# Reshaping a minibinder for a bacterial dehydrogenase

The target was a bacterial 2,5-dichloro-2,5-cyclohexadiene-1,4-diol dehydrogenase, possibly just one domain of it: MDIAGKVYIVTGGASGLGEGTARMLAREGGIVVVADLQAEAGEAVARDIGGAFVKCDVANEADGQAVVAKAVSLGKLMGW

The starting design was a 79-residue minibinder: MAKLLILVFGKVSKGGVESLRKELKEAEKKSKGEPDIVEIFIDPDDKNISEETIKKFVKWAKKSDNVDDVLVVKIKLLN

Predicted starting complex, target first:
Amino acid sequence: MDIAGKVYIVTGGASGLGEGTARMLAREGGIVVVADLQAEAGEAVARDIGGAFVKCDVANEADGQAVVAKAVSLGKLMGW
Amino acid sequence: MAKLLILVFGKVSKGGVESLRKELKEAEKKSKGEPDIVEIFIDPDDKNISEETIKKFVKWAKKSDNVDDVLVVKIKLLN
């Protein structure tokens, strides 16, 4: 499986291992959605890598649905 | 219809990128096709994301328009 050309949702992507993973995926050509409660840090990571940010509590239904919907919308923009 | 692959990572080794590539390749073999969206949960202490939380997320993803398949692979990487 190639990393390039797919959409990746990284929970915890605003810091630590999540941030590192998000940046690595973007470097390899993946489209990254940073999903984190830390909005300021998460938005900064997303901006740096050309991805998107969704403030997300993984235990919250509306947030989980919003993160998936964002990923779908990015895939549609890429030509799904 | 988008295929969603959910990866749940525990502790990630210093092999970082190559470890993730290996896990993505192994997960693709388990899914009957290449995914369109990959959801990555990172829980390095194996304490922050329960199986119940993952199951709820799967239910929510399946309710989403244009998401057809959801496969969950729990990946625990040892140091």
């Amino acid at each position: 499986m190639d990393i390039a050309g797919k959409v990746y949702i990284v929970t915890g992507g605003a810091s630590g291992l999540g941030e590192g993973t998000a940046r690595m995926l973007a470097r390899e050509g993946g489209i990254v959605v940073v999903a984190d409660l830390q909005a300021e840090a998460g938005e900064a990571v997303a901006r740096d890598i050309g991805g998107a940010f969704v403030k997300c509590d993984v235990a919250n239904e509306a947030d989980g649905q919003a993160v998936v919907a964002k990923a779908v919308s990015l895939g549609k923009l890429m030509g799904w | 219809m988008a295929k969603l692959l959910i990866l749940v990572f525990g502790k990630v080794s210093k092999g970082g990128v190559e470890s993730l590539r290996k896990e993505l390749k192994e997960a693709e073999k388990k899914s009957k096709g290449e995914p369109d969206i990959v959801e990555i949960f990172i829980d390095p202490d194996d304490k922050n994301i329960s199986e119940e939380t993952i199951k709820k997320f799967v239910k929510w993803a399946k309710k989403s328009d244009n998401v057809d398949d959801v496969l969950v692979v729990k990946i625990k990487l040892l140091n």

The site centred on a target strand, Lys6 to Thr11, which paired with the binder's second strand. On one side, the binder's second helix met target Met1, Ile3, Met24 and Leu25. On the other, its third helix met target Val58, Gly64 and Val68.

All structures and binding outcomes here were computed, not measured. Each step tried replacements on the working design, the best one up to that point.

## The central strand and its flanking helices

In step 1, F41W+F57E was predicted to leave the binder far less able to bind. Binder Phe41 had rested on target Thr11 and Val58, and Phe57 on target Gly64 and Val68. The variant could not be placed reliably, perhaps because it brought a charge to a nonpolar patch or crowded the strand.

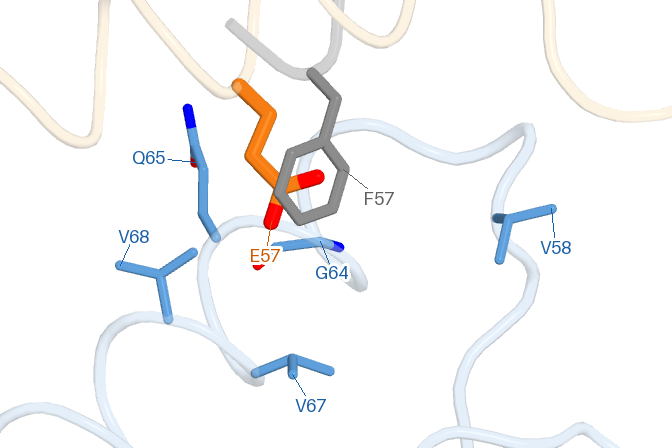
F57E, with the old side chain gray, the new one orange, and target residues including Gly64 and Val68 blue. Dashes in these pictures mark polar contacts in a single prediction; the text follows the consensus of the predictions, so the two can differ.

With A2I+R21Y applied in step 2, binding was presumably maintained. Binder Ile2 added target Val72, while Tyr21 traded a salt bridge to target Glu28 for packing against Met24. The effects may have cancelled, and neither replacement was kept.

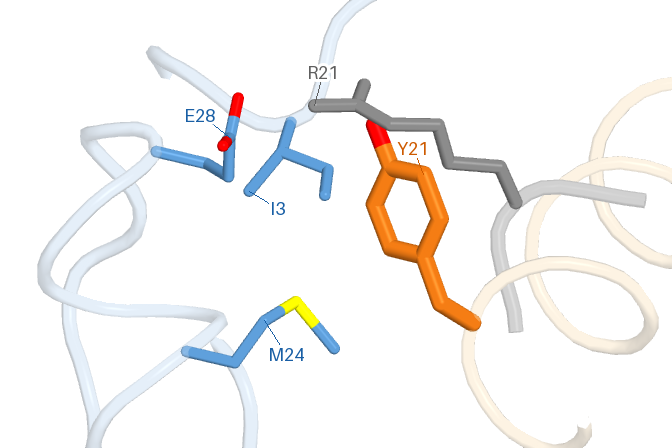
R21Y beside target Ile3, Met24 and Glu28.

The predicted outcome of step 3, L20I+I42L, was an improvement. Binder residue 20 shifted from target Leu25 to Leu17, while Leu42 kept that same leucine as a partner and added a backbone hydrogen bond to target Thr11. Binder Val17 also gained target Thr21. Changing shape at constant size apparently improved the fit, and this became the working design.

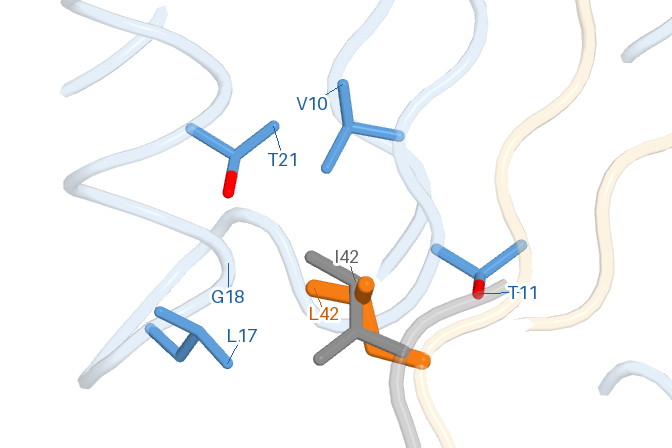
I42L with target Thr11, Leu17 and Thr21.

For step 4, V17A+R21I, the binding outlook was likely neutral. The smaller binder Ala17 gave up target Thr21 and Met24, and Ile21 exchanged its salt bridge for target Leu25. Binder Lys25 took over the bridge to target Glu28, possibly compensating. The working design stood.

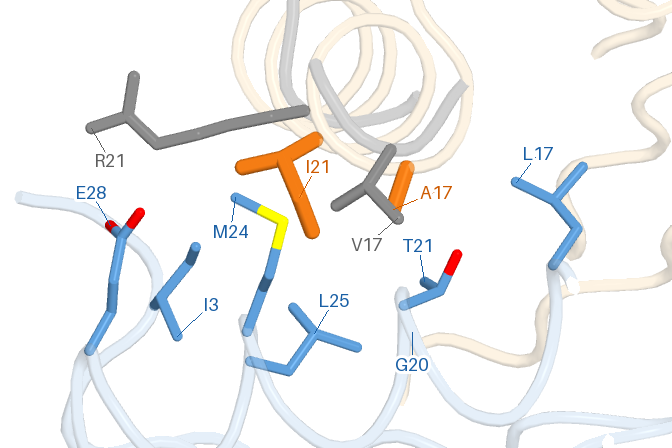
V17A+R21I facing target Gly20, Met24, Leu25 and Glu28.

Step 5's G16L+E39W variant was thought just as able to bind. Binder Leu16 reached target Thr21, and Trp39 extended beyond target Ile9 to Gly64, Val67 and Val68, hydrogen bonding to Thr11. Lost contacts at binder Val17 and Ile20 may have offset this, and the pair was dropped.

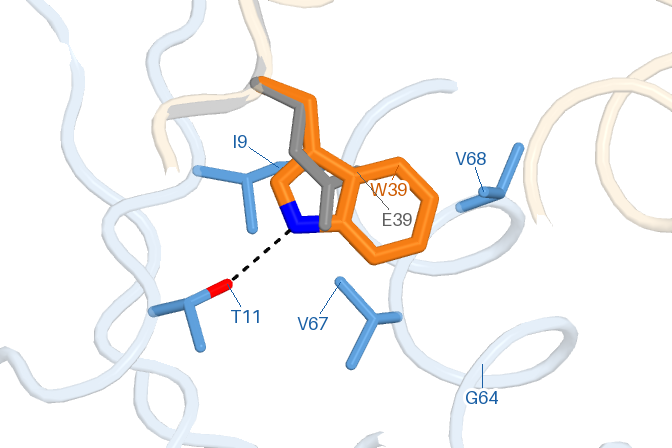
E39W among target Ile9, Thr11, Val67 and Val68.

With I37Y+W60H in step 6, binding was presumably much reduced. Binder Tyr37 hydrogen bonded to target Val72's backbone but lost Ile9 and Trp80. His60 retained target Glu61 and Gln65 from tryptophan's broader footprint, hydrogen bonding to the latter. The new polar bonds seemed a poor exchange for that packing.

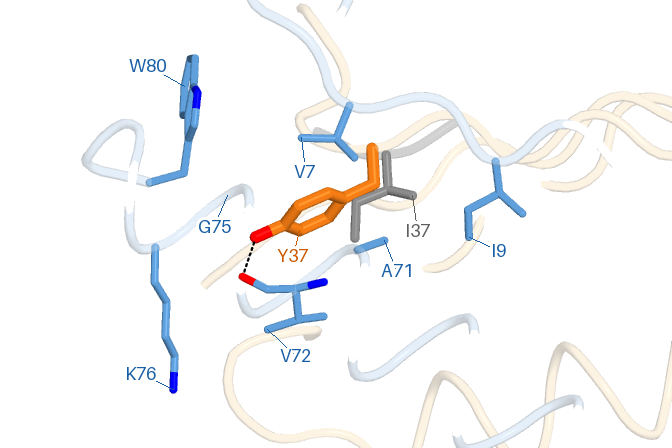
I37Y near target Ile9, Val72 and Trp80.

The modelled outcome of step 7, L24K+E39D, was a large loss. Binder Leu24 had lain against target Ile3 and Tyr8, and Glu39 against target Ile9. No dependable arrangement emerged. Burying lysine would plausibly be costly, and aspartate offers less hydrocarbon than glutamate.

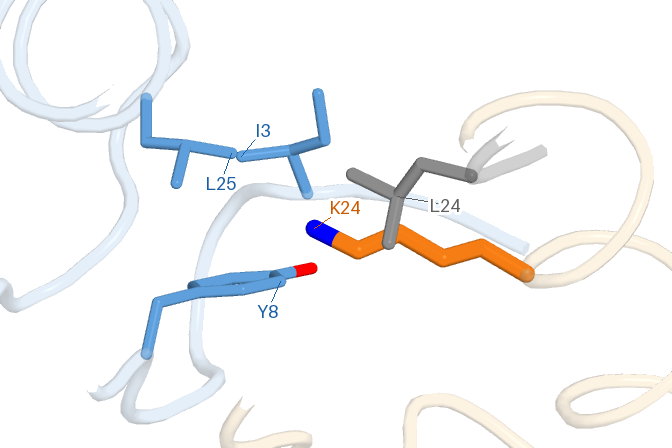
L24K laid onto the earlier pose, with target Ile3, Tyr8 and Leu25.

For step 8, R21K+D36F, the predicted binding outlook was strongly negative. Binder Arg21 had bridged to target Glu28, while Asp36 had paired backbones with target Val7 and touched Trp80. The variant's position was uncertain. Since lysine preserves the charge, the bulky ring at the strand's entrance was a suspect, though never tested alone.

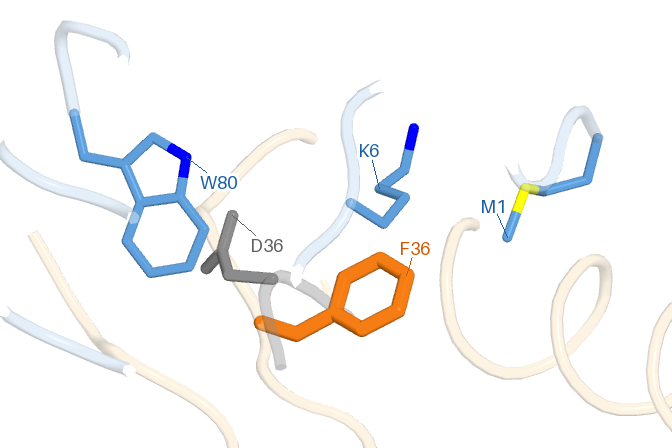
D36F with target Met1, Lys6 and Trp80.

## Around target Leu17, Met24 and Ile9

In step 9, F9L+I20L was expected to leave the binder less able to bind. Binder residue 20 swung from target Leu17 to Met24 and Leu25, and binder Val17 lost target Gly20 and Thr21. This suggested isoleucine fitted better, although binder position 9, without a lasting target contact, could have affected the fold.

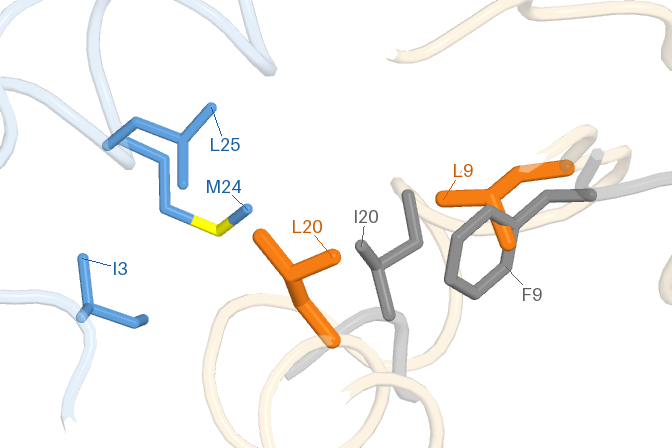
F9L+I20L with target Ile3, Met24 and Leu25, the old binder laid onto the new pose.

With V17Y+E39R in step 10, binding presumably fell sharply. Binder Tyr17 kept valine's partners, and Arg39 kept target Ile9 while hydrogen bonding to Thr11. Elsewhere, binder Leu24 lost target Ile3, and Phe57 slid from target Val67 and Val68 to Val58. The larger side chains may have displaced both helices.

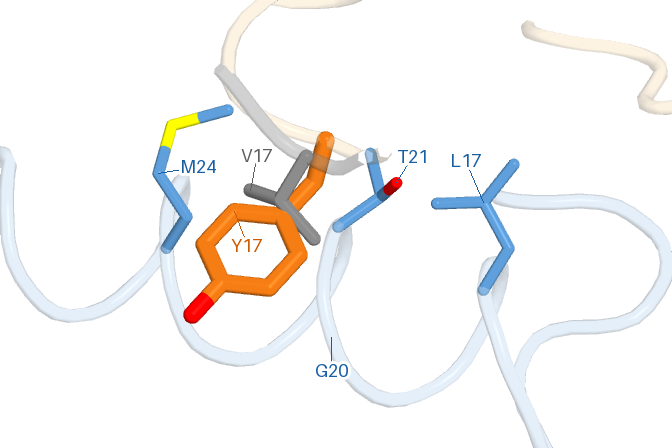
V17Y against target Gly20, Thr21 and Met24.

The computed outcome of step 11, S13T+I20T+I37E, was a large loss. Binder Ser13 had no regular partner, but Ile20 had covered target Leu17, and Ile37 had nestled among target Ile9, Ala71, Val72 and Trp80. Making both isoleucines polar may explain why no convincing complex formed.

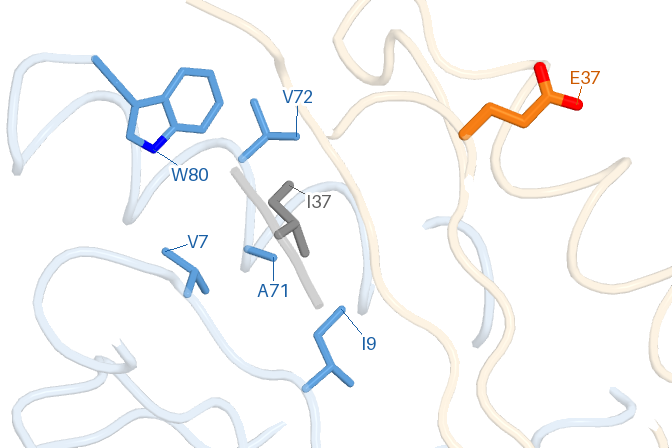
I37E laid onto the earlier pose, with target Ala71, Val72 and Trp80.

For step 12, E39I+T53I+L71E, the binding outlook was likely positive. Binder residues 39 and 53 kept their respective target partners, Ile9 and Val58, which isoleucine probably suited better than polar side chains did. Binder position 71 remained off the interface, and Ile20 lost target Leu17. All three replacements entered the working design, their individual contributions unresolved.

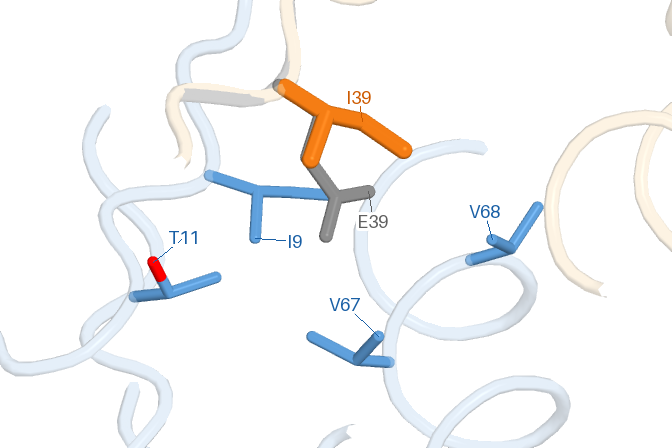
E39I with target Ile9, Thr11, Val67 and Val68.

## The target's N-terminus and the flanking patches

Step 13's K29I+P35D+I37S variant was predicted to be far less able to bind. Binder position 29 still only grazed target Met1, Asp35 loosened from target Lys6, and Ser37 gave up packing against target Ala71, Val72 and Trp80. Serine was probably too small and polar for that pocket.

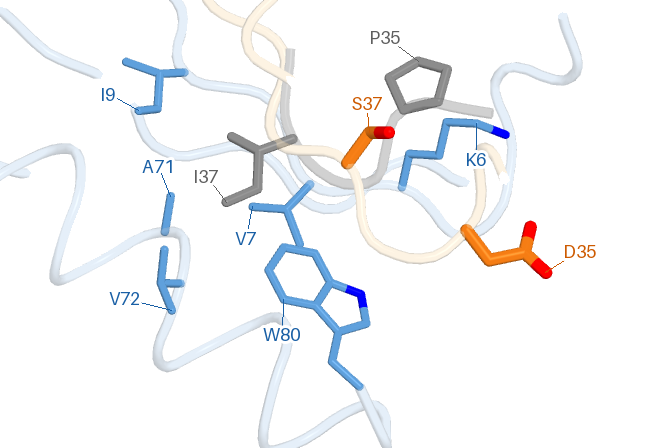
P35D+I37S near target Lys6, Ala71, Val72 and Trp80.

With L4F+E28L in step 14, binding was presumably enhanced. Binder Leu4 had only brushed target Val68, whereas Phe4 lay against Val68 and Val72. Binder Leu28 surrendered a salt bridge to target Lys6 and a hydrogen bond to Tyr8, settling against Met1, Ile3 and Lys6. Added nonpolar contact seemed to outweigh those bonds, and both replacements were carried forward.

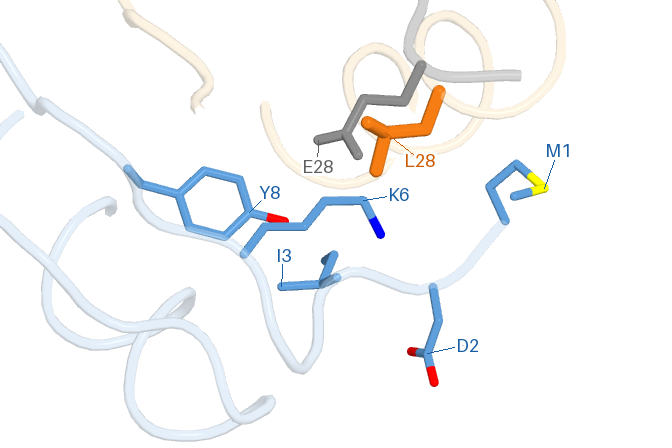
E28L beside target Met1, Ile3, Lys6 and Tyr8.

The predicted outcome of step 15, I39L+I53T+A61L, was a loss. Binder Leu39 still met target Ile9 and Leu61 gained a firmer contact with target Val68, but Thr53 kept only target Val58, losing Ala59. As in step 12, this was consistent with a preference for isoleucine, without isolating either position.

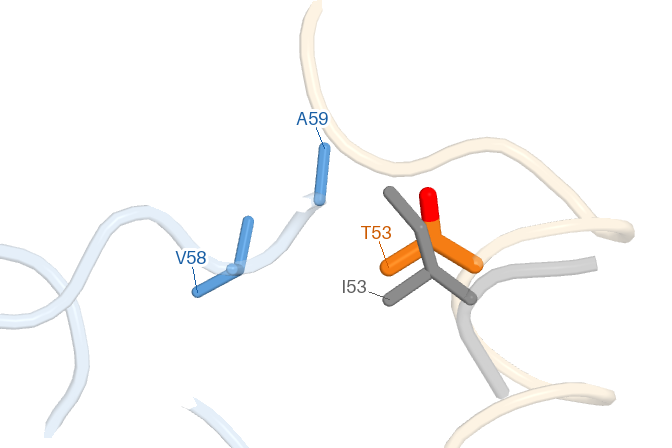
I53T with target Val58 and Ala59.

For step 16, K25Y+L28V, the binding outlook was likely negative. Binder Tyr25 lost lysine's contact with target Ile3, and the shorter Val28 reached target Met1 but no longer Ile3 or Lys6. Uncovering that patch probably contributed.

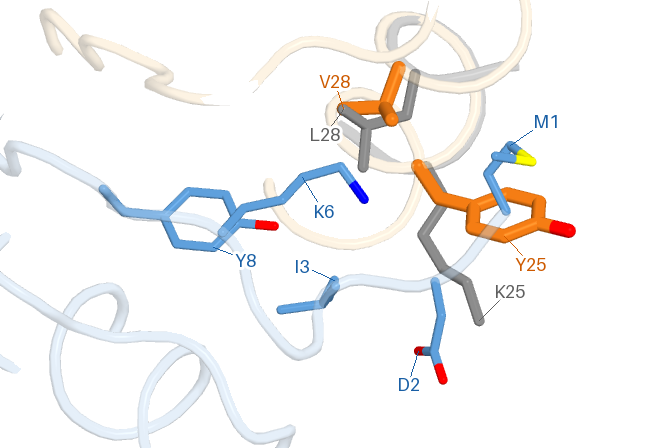
K25Y+L28V facing target Met1, Ile3 and Lys6.

In step 17, K25R+L42R was thought to leave the binder less able to bind. Binder Arg25 and Arg42 retained target Ile3 and Leu17 respectively, so the contacts did not explain the decline. A charge beside that leucine was one possible cost.

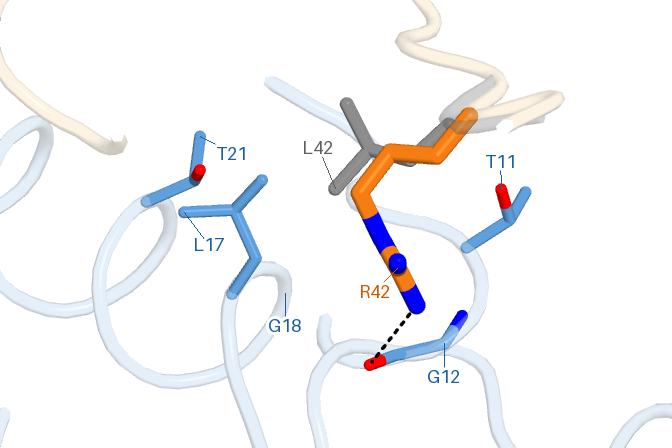
L42R with target Thr11, Leu17 and Thr21.

## What this target wants from a binder

The best design came from step 14 and was predicted to bind far better than the start. It carried L4F+L20I+E28L+E39I+I42L+T53I+L71E: MAKFLILVFGKVSKGGVESIRKELKEALKKSKGEPDIVIIFLDPDDKNISEEIIKKFVKWAKKSDNVDDVEVVKIKLLN

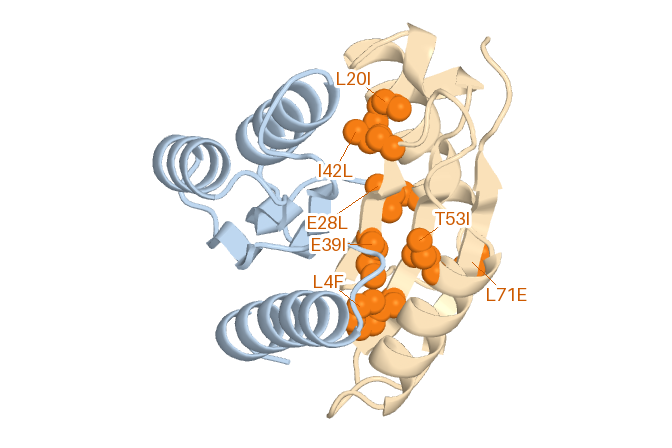
The final complex, with the target pale blue, the binder pale orange and replaced side chains as orange spheres.

The predictions favored a paired strand with nonpolar packing on both sides. Binder Asp36, Val38 and Ile40 supplied backbone bonds to target Val7, Ile9 and Thr11. Alongside them, binder Ile39, Phe41 and Leu42 covered target Ile9, Val58 and Leu17. Binder Ile37 fitted against target Ala71, Val72 and Trp80, and every variant replacing it fared far worse, though each carried other replacements.

On one flank, the favored binder had aromatic Phe4, Phe57 and Trp60, plus Ile53, along target Val58 to Val72. On the other, leucines at 24 and 28 covered target Ile3, Val17 met target Met24, and isoleucine appeared preferable at 20. Binder Arg21's salt bridge seemed replaceable.

The predictions argued against new charges at binder positions 24, 37, 42 and 57, a shorter side chain at 28, and bulky rings at 17, 36 or 37. Extra contacts alone were not enough: the models generally favored hydrophobic side chains sized to fit their patch.